The target is a transcriptional regulator from Burkholderiales.

Target sequence: MDPNPIDQAAAIVGSKASLAHLLGVTRAAVGQWSDSGRRVPAEHCPRIEAATKGAVRCEDLRPDVPWQVLRCGPRATGDAVHVLEGGVNAVQAA

Starting nanobody: QVQLVESGGGLVQVGGSLRLSCVVSGSVDSLIYIGWYRQAPGKRREMVADIIGENYIRYAGSVKGRFTISRDNAKKTSYLQMNNVKPEDTGVYYCRLKRYRTYWGQGTQVTVSS

In silico complex, binder last:
């Protein structure tokens, strides 16, 4: 079983206390996001993603939020794959 | 671009040992998340072990105590030491990196002979 995204983020930054400090919230708040099924507030997600170098992404933390609106298309992908539709240039994914 | 290459697979007898390597190349400065998965014929790919952050390590129950995952960030390499292997360990072993997306290697075959 995969740990939830908050537990992963806490492991990456060091601890739940360190994550709370990074976000300017209480350790108890982080615990609630981890244990009680409370959703992490969407405004914290980008900082968590950055702090984990994308090992934990906004989409992992709040899959209910349409993050694609804020991102400028997928990378061509092949990375590039994917596209996502819309916003994707004609560059073929490798 | 990021590439993952596994090596070290092969034929190993029941009870034997094998060490797999996963070398990550490209613009990656550290392996904040690195994991090993396996897939037997006709089955889904399943997690074997991973390292999350500095020292948070997980193992699937079926391999705990027999396999050891490690990471060398300077070489951008992860290792999976497989000891006391069993027939059910047979499969293709893949490494996985998470860094703004998920990257997979092409896999290395491990076959445990009875």
């Amino acid at each position: 079983m995969d740990p939830n995204p908050i537990d992963q983020a806490a492991a990456i930054v060091g601890s739940k206390a360190s994550l709370a400090h990074l976000l300017g919230v209480t350790r108890a708040a982080v615990g609630q996001w981890s244990d009680s099924g409370r959703r992490v507030p969407a405004e914290h997600c980008p900082r968590i993603e950055a702090a984990t170098k994308g090992a934990v992404r906004c989409e992992d933390l709040r899959p209910d939020v349409p993050w694609q609106v804020l991102r400028c298309g997928p990378r061509a992908t092949g990375d590039a794959v994917h596209v996502l539709e819309g916003g994707v240039n004609a560059v073929q994914a490798a | 671009q990021v590439q993952l290459v596994e090596s070290g697979g092969g034929l190993v007898q029941v009870g034997g040992s094998l060490r797999l390597s996963c070398v990550v190349s490209g613009s990656v400065d550290s392996l904040i998340y690195i994991g090993w998965y396996r897939q037997a014929p006709g089955k889904r790919r399943e997690m074997v072990a991973d390292i999350i952050g500095e020292n948070y390590i997980r193992y699937a129950g079926s391999v705990k105590g027999r396999f050891t995952i490690s990471r060398d960030n300077a070489k951008k390499t992860s290792y999976l030491q497989m000891n006391n292997v069993k027939p059910e360990d047979t499969g293709v072993y893949y490494c996985r990196l998470k860094r703004y997306r998920t990257y997979w290697g092409q896999g290395t075959q491990v076959t445990v002979s009875s």

Every structure and binding outcome described here is a computational prediction rather than a measurement.

We begin with I52V+Y100K. The binder's Ile52, in CDR2, rests on target Gln8 and Ile12. Its Tyr100, in CDR3, lies against target Glu49, Lys53 and Gly54, and hydrogen-bonds through its backbone to Gly54 and Arg57. This variant is expected to bind far less avidly than its parent, the starting design, which we keep. No reliable pose emerges, and either swap could be responsible.

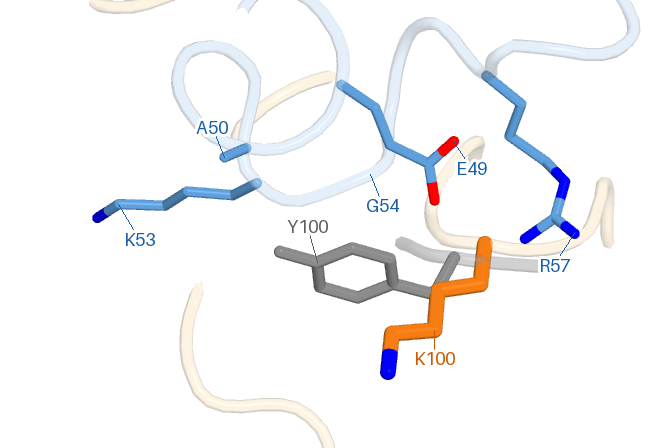
Y100K, with the old side chain gray, the new one orange, and target residues including Glu49, Lys53 and Arg57 blue. The close-ups each come from a single predicted structure, whose polar contacts are dashed; the text goes by what most predictions agree on, which may be fewer bonds.

G53V+Y100S changes the same tyrosine along with CDR2's Gly53, which grazes target Ala11 and Ile12. In the prediction, it seems to bind much less strongly than the parent. Again the binder cannot be placed with confidence; valine may crowd the target helix, serine may leave too little packing surface, or both.

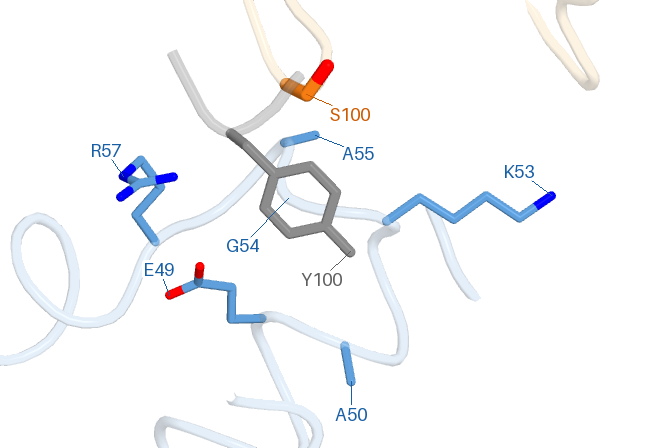
Y100S beside target Glu49, Lys53, Gly54 and Arg57.

Y100H alone alters the ring lying against target Glu49, Lys53 and Gly54. It is predicted to make a poorer binder than the parent. There is no dependable pose to inspect, but I suspect this interface needs tyrosine's larger surface.

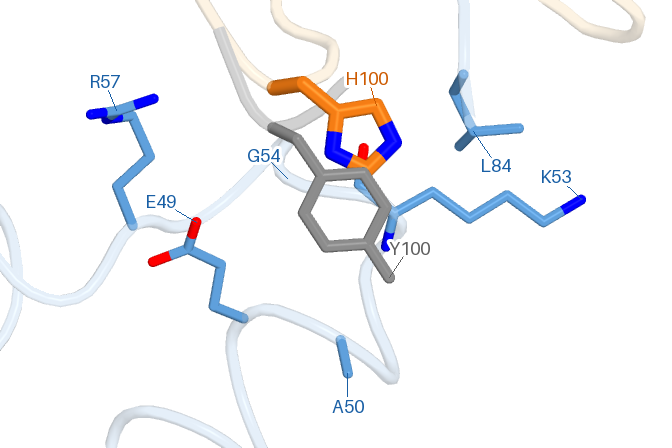
Y100H with target Glu49, Lys53, Gly54 and Arg57.

Y56S removes a CDR2 ring that leans on target Ala11. Modelling places the variant about level with the parent, which stays. Serine only brushes Ala11, so the ring's contact probably contributes little.

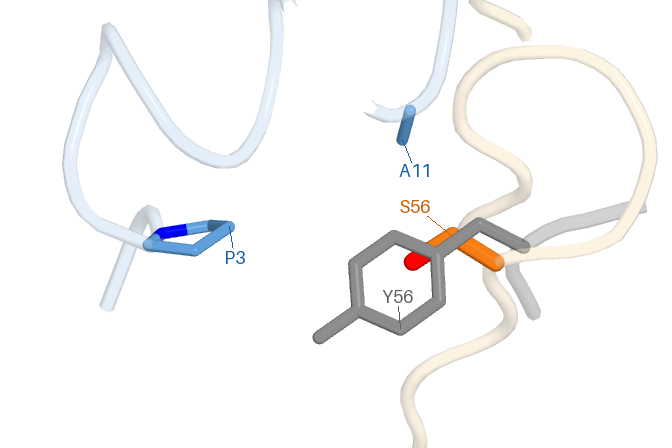
Y56S near target Pro3 and Ala11.

R99F replaces a CDR3 arginine that skims target Lys53, Gly54 and Ala55. With this swap, predicted binding is greatly enhanced, and the variant becomes the parent. Phe99 settles against target Lys53, and the neighbouring binder Tyr100 gains a main-chain hydrogen bond to that lysine's backbone. A ring can cover lysine's hydrocarbon stem without bringing another positive charge alongside it, which plausibly explains the gain.

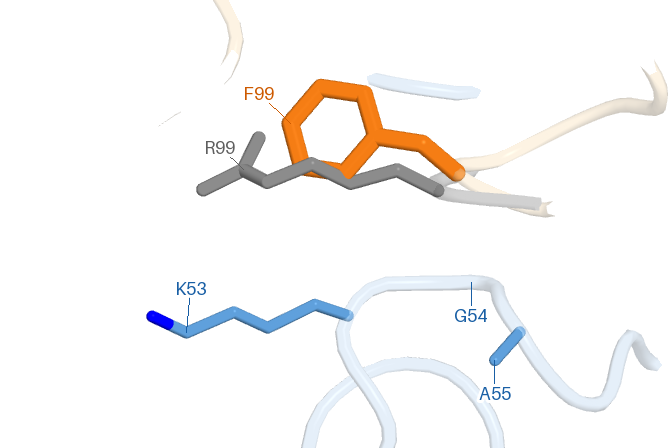
R99F beside target Lys53, Gly54 and Ala55.

Y100H returns on this new parent, where the tyrosine both contacts target Lys53 and Gly54 and pairs with their backbones. Computed binding after the swap is essentially unchanged, and we keep tyrosine. Histidine preserves those contacts and adds a hydrogen bond to the Lys53 backbone. The same swap hurt earlier, so binder Phe99 may steady the loop enough to tolerate a smaller ring.

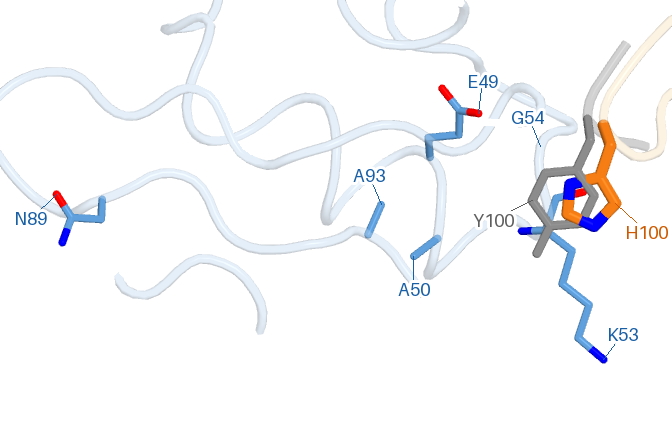
Y100H among target Glu49, Ala50, Lys53 and Gly54.

F99Y+Y100D changes both binder rings that touch target Lys53. By prediction, the variant should bind far less avidly than the parent. It finds no convincing pose. Trading a ring for a short carboxylate is more drastic than adding a hydroxyl, but this pair cannot separate the effects.

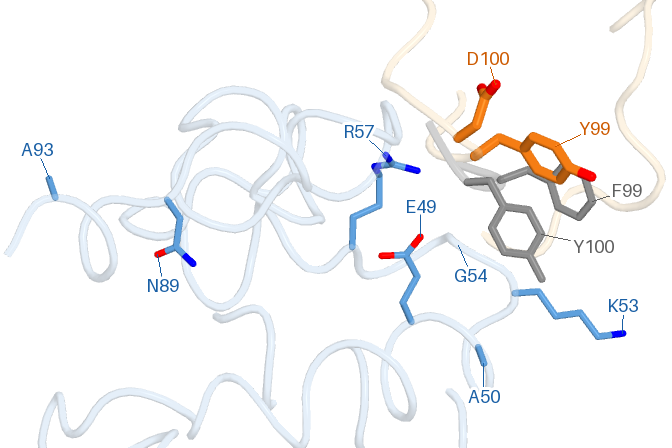
F99Y+Y100D with target Glu49, Lys53, Gly54 and Arg57.

Y33F takes the hydroxyl off a CDR1 tyrosine that just reaches target Asp2 and Ala55. The modelled variant appears to bind more strongly than the parent and takes its place. Phe33 packs against target Gln8 and Ala55. Binder Ile32 moves from target Ile12 to Thr52 and Ala55, while binder Tyr56 picks up target Pro3. Without a hydroxyl to accommodate, the ring probably seats more closely.

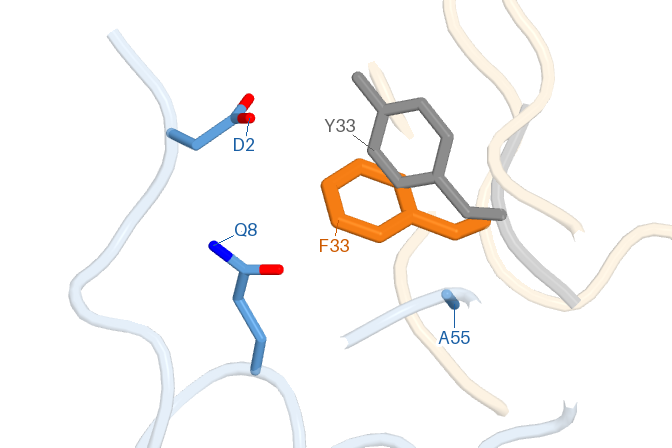
Y33F near target Asp2, Gln8 and Ala55.

I52P+Y100E replaces the isoleucine now spanning target Pro3, Gln8, Ala11 and Ile12, and the tyrosine on target Lys53 and Gly54. The pair is predicted to leave a much poorer binder than the parent. No trustworthy complex results. Proline could distort CDR2, and glutamate puts a charge where a ring lay; either might suffice.

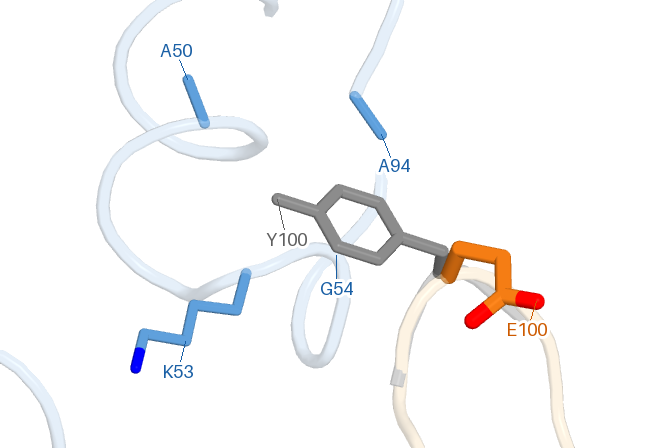
Y100E laid onto the parent's pose, with target Ala50, Lys53 and Gly54.

Y56L revisits the CDR2 tyrosine, now touching target Pro3 and Ala11. The calculation puts it roughly level with the parent, so tyrosine remains. Leucine keeps only the Ala11 contact. As with serine, the position looks permissive.

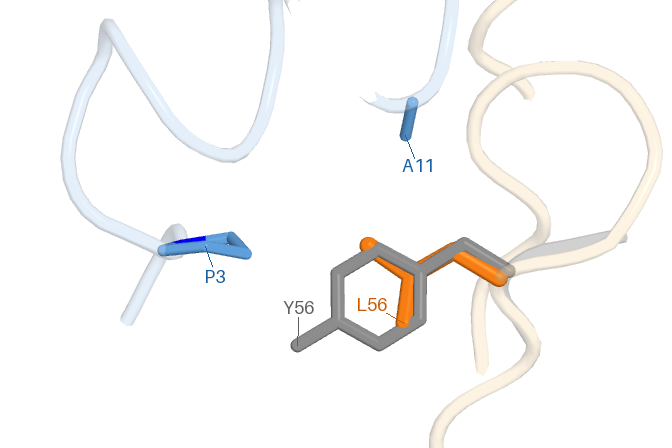
Y56L beside target Pro3 and Ala11.

F33A removes the ring from against target Gln8 and Ala55. With it applied, predicted binding is reduced relative to the parent. Alanine scarcely reaches Ala55, and binder Ile32 leaves target Thr52, Lys53 and Ala55 for Ile12. A new hydrogen bond from binder Ser30 to target Lys53 apparently cannot make up for the lost packing.

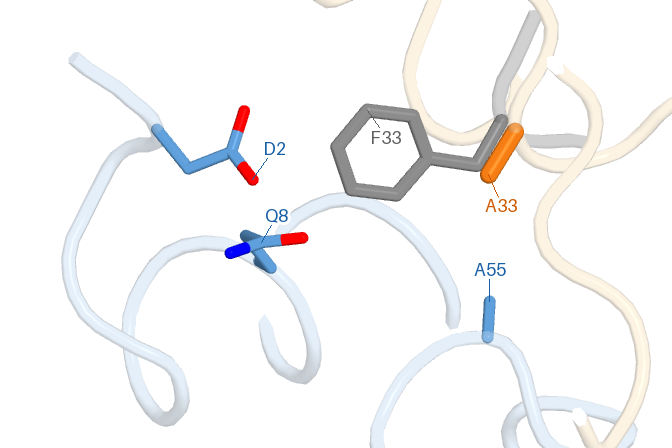
F33A with target Asp2, Gln8 and Ala55.

F33I+F99V puts branched aliphatic side chains in place of two rings, the first on target Gln8 and Ala55, the second on Lys53. Computed binding afterwards is sharply reduced. Ile33 contacts target Ile12 and Ala55, and Val99 pairs with the Ala55 backbone. Meanwhile, binder Lys98 loses its salt bridge to target Asp2 and its packing against Ala55. Either swap could contribute.

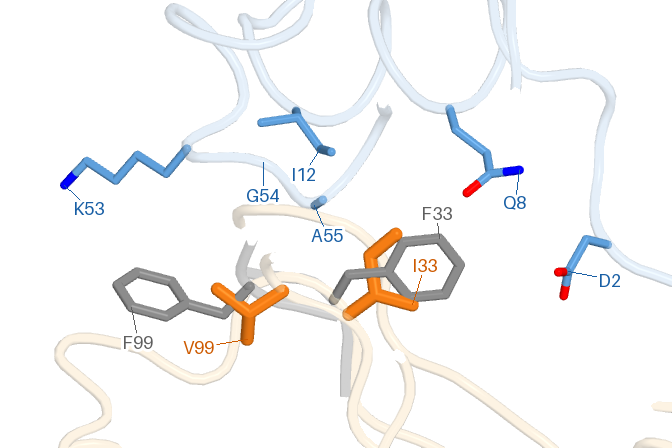
F33I+F99V amid target Asp2, Gln8, Ile12, Lys53 and Ala55.

F33I by itself replaces only the ring on target Gln8 and Ala55. This binder is expected to hold the target far less avidly than the parent, so this swap could account for the previous drop. Isoleucine again contacts Ile12 instead of Gln8, and binder Lys98 loses both its bridge to target Asp2 and its hydrogen bond to the Ala55 backbone. Since alanine costs less, I infer that the branched shape disturbs its neighbours.

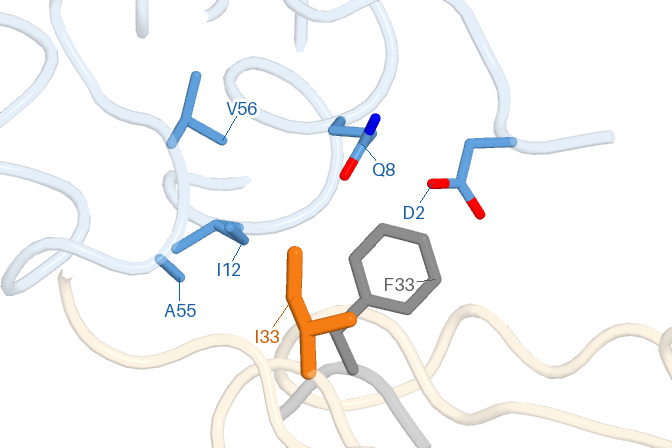
F33I near target Asp2, Gln8, Ile12 and Ala55.

G53Y adds a large ring where the CDR2 glycine lightly meets target Ala11 and Ile12. The model suggests much weaker binding than the parent's. It offers no credible pose, perhaps because there is too little room against the helix.

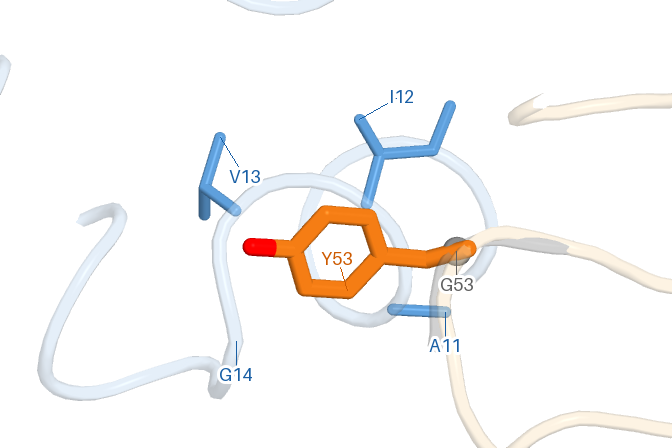
G53Y laid onto the parent's pose, with target Ala11, Ile12, Val13 and Gly14.

D29Y replaces the CDR1 aspartate that forms a salt bridge with target Lys53. Against the parent, it is predicted to give a poorer binder. Tyrosine still lies against the lysine, but binder Ile32 trades target Thr52 and Ala55 for Ile12, and binder Ile52 loses target Gln8. From this position, charge pairing seems more useful than another ring.

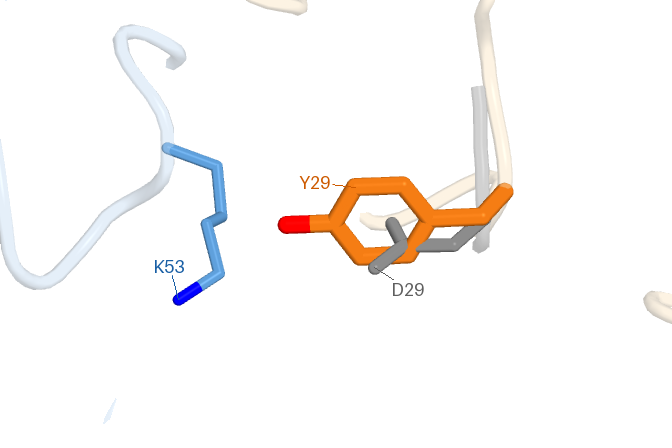
D29Y beside target Lys53.

I32P+F99Y changes the CDR1 isoleucine on target Thr52, Lys53 and Ala55, and the CDR3 phenylalanine on Lys53. Modelling places the variant above the parent, and both swaps carry forward. Pro32 sits on target Ile12 and Ala55, while Tyr99 stays on Lys53. Binder Phe33 exchanges target Ala55 for Asp2, and binder Arg58 loses its salt bridge to that aspartate. Proline may stiffen CDR1 usefully, though neither swap can be credited alone. Tyrosine's acceptance here also makes Y100D the likelier culprit in F99Y+Y100D.

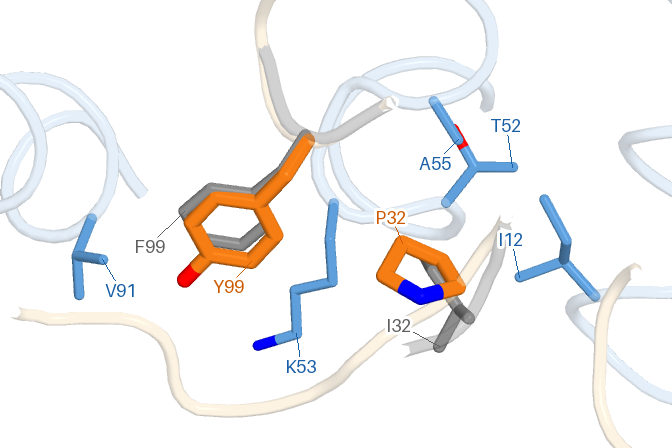
I32P+F99Y, with the old binder laid onto the new pose beside target Ile12, Thr52, Lys53 and Ala55.

K98I replaces a CDR3 lysine that salt-bridges target Asp2, hydrogen-bonds to Gln8 and the Ala55 backbone, and lies against Ala55. With this swap, predicted binding falls far below the parent's. No well-defined pose remains, presumably because isoleucine can supply none of those polar interactions.

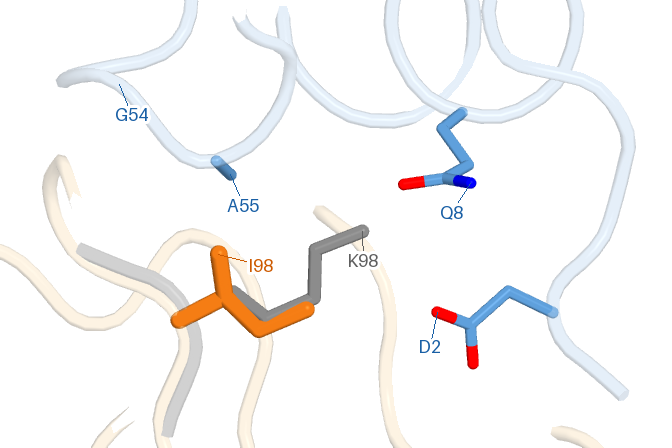
K98I laid onto the parent's pose, with target Asp2, Gln8, Gly54 and Ala55.

Y100W enlarges the ring on target Lys53 and Gly54. Modelled binding after the swap is about the same, and the parent stays. Tryptophan keeps the backbone pairing, extends to target Glu49 and Ala50, and adds a main-chain hydrogen bond to Arg57. The contacts do not explain why this brings no gain.

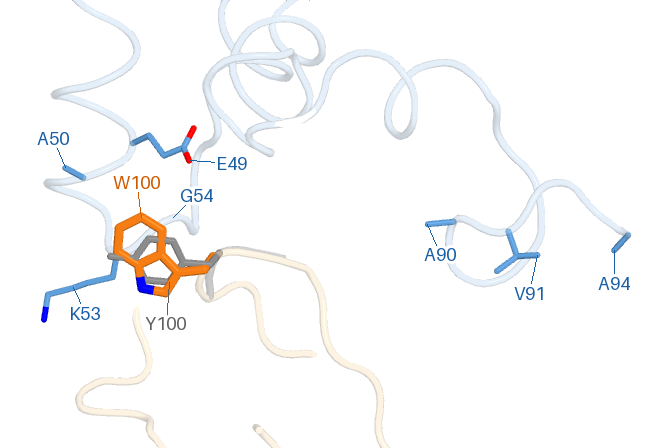
Y100W among target Glu49, Ala50, Lys53 and Gly54.

G53S gives a small side chain to the glycine skirting target Ala11 and Ile12. By prediction, this variant should bind less avidly than the parent, which we retain. Serine presses on Ala11, and binder Tyr56 gains contact with target Asp7. With serine costly and tyrosine more so, the site probably needs glycine's small size or backbone freedom.

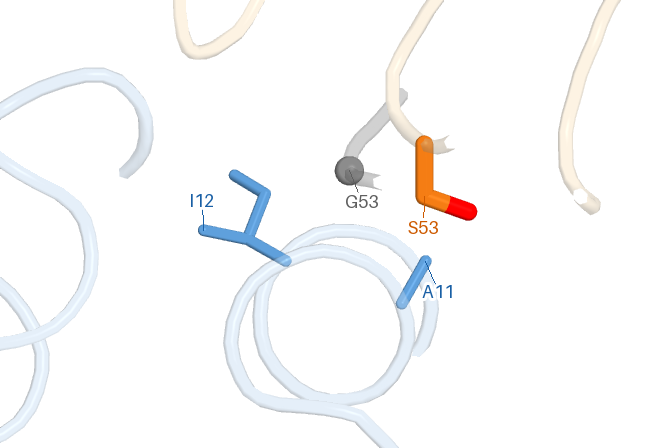
G53S beside target Ala11 and Ile12.

The best design overall carries I32P+Y33F+R99Y. It has a confidently modelled interface and is predicted to bind far better than the starting nanobody.

Final sequence: QVQLVESGGGLVQVGGSLRLSCVVSGSVDSLPFIGWYRQAPGKRREMVADIIGENYIRYAGSVKGRFTISRDNAKKTSYLQMNNVKPEDTGVYYCRLKYYRTYWGQGTQVTVSS

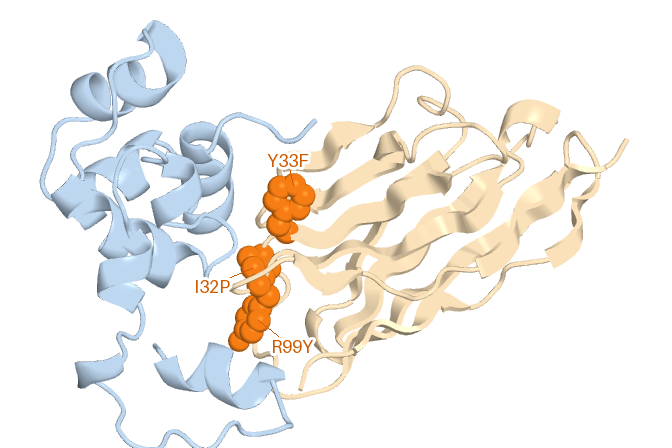
The final complex, with the target pale blue, the binder pale orange, and side chains that differ from the start as orange spheres.

The predictions favor a binder that grips two patches of the target: the N-terminal stretch through Ile12, and the loop from Lys53 to Ala55. Binder Lys98 links them through polar contacts, with Pro32 and Phe33 providing packing. On the first patch, binder Ile52 covers the helix, Arg58 holds target Met1 and Pro3, and binder Arg96 pairs with target Asp2, although binder Asp50 leaves a like charge nearby. On the second, target Lys53 is best met by an acid at binder position 29 and an aromatic ring at 99, while position 100 pairs with the loop's backbone.

There is latitude at binder position 56 and, once 99 is aromatic, in the choice of ring at 100. Non-aromatic residues at 100 look risky, though each came with a second swap. The predictions favor keeping glycine at binder position 53, avoiding small or branched side chains at 33, and preserving the charges at 29 and 98.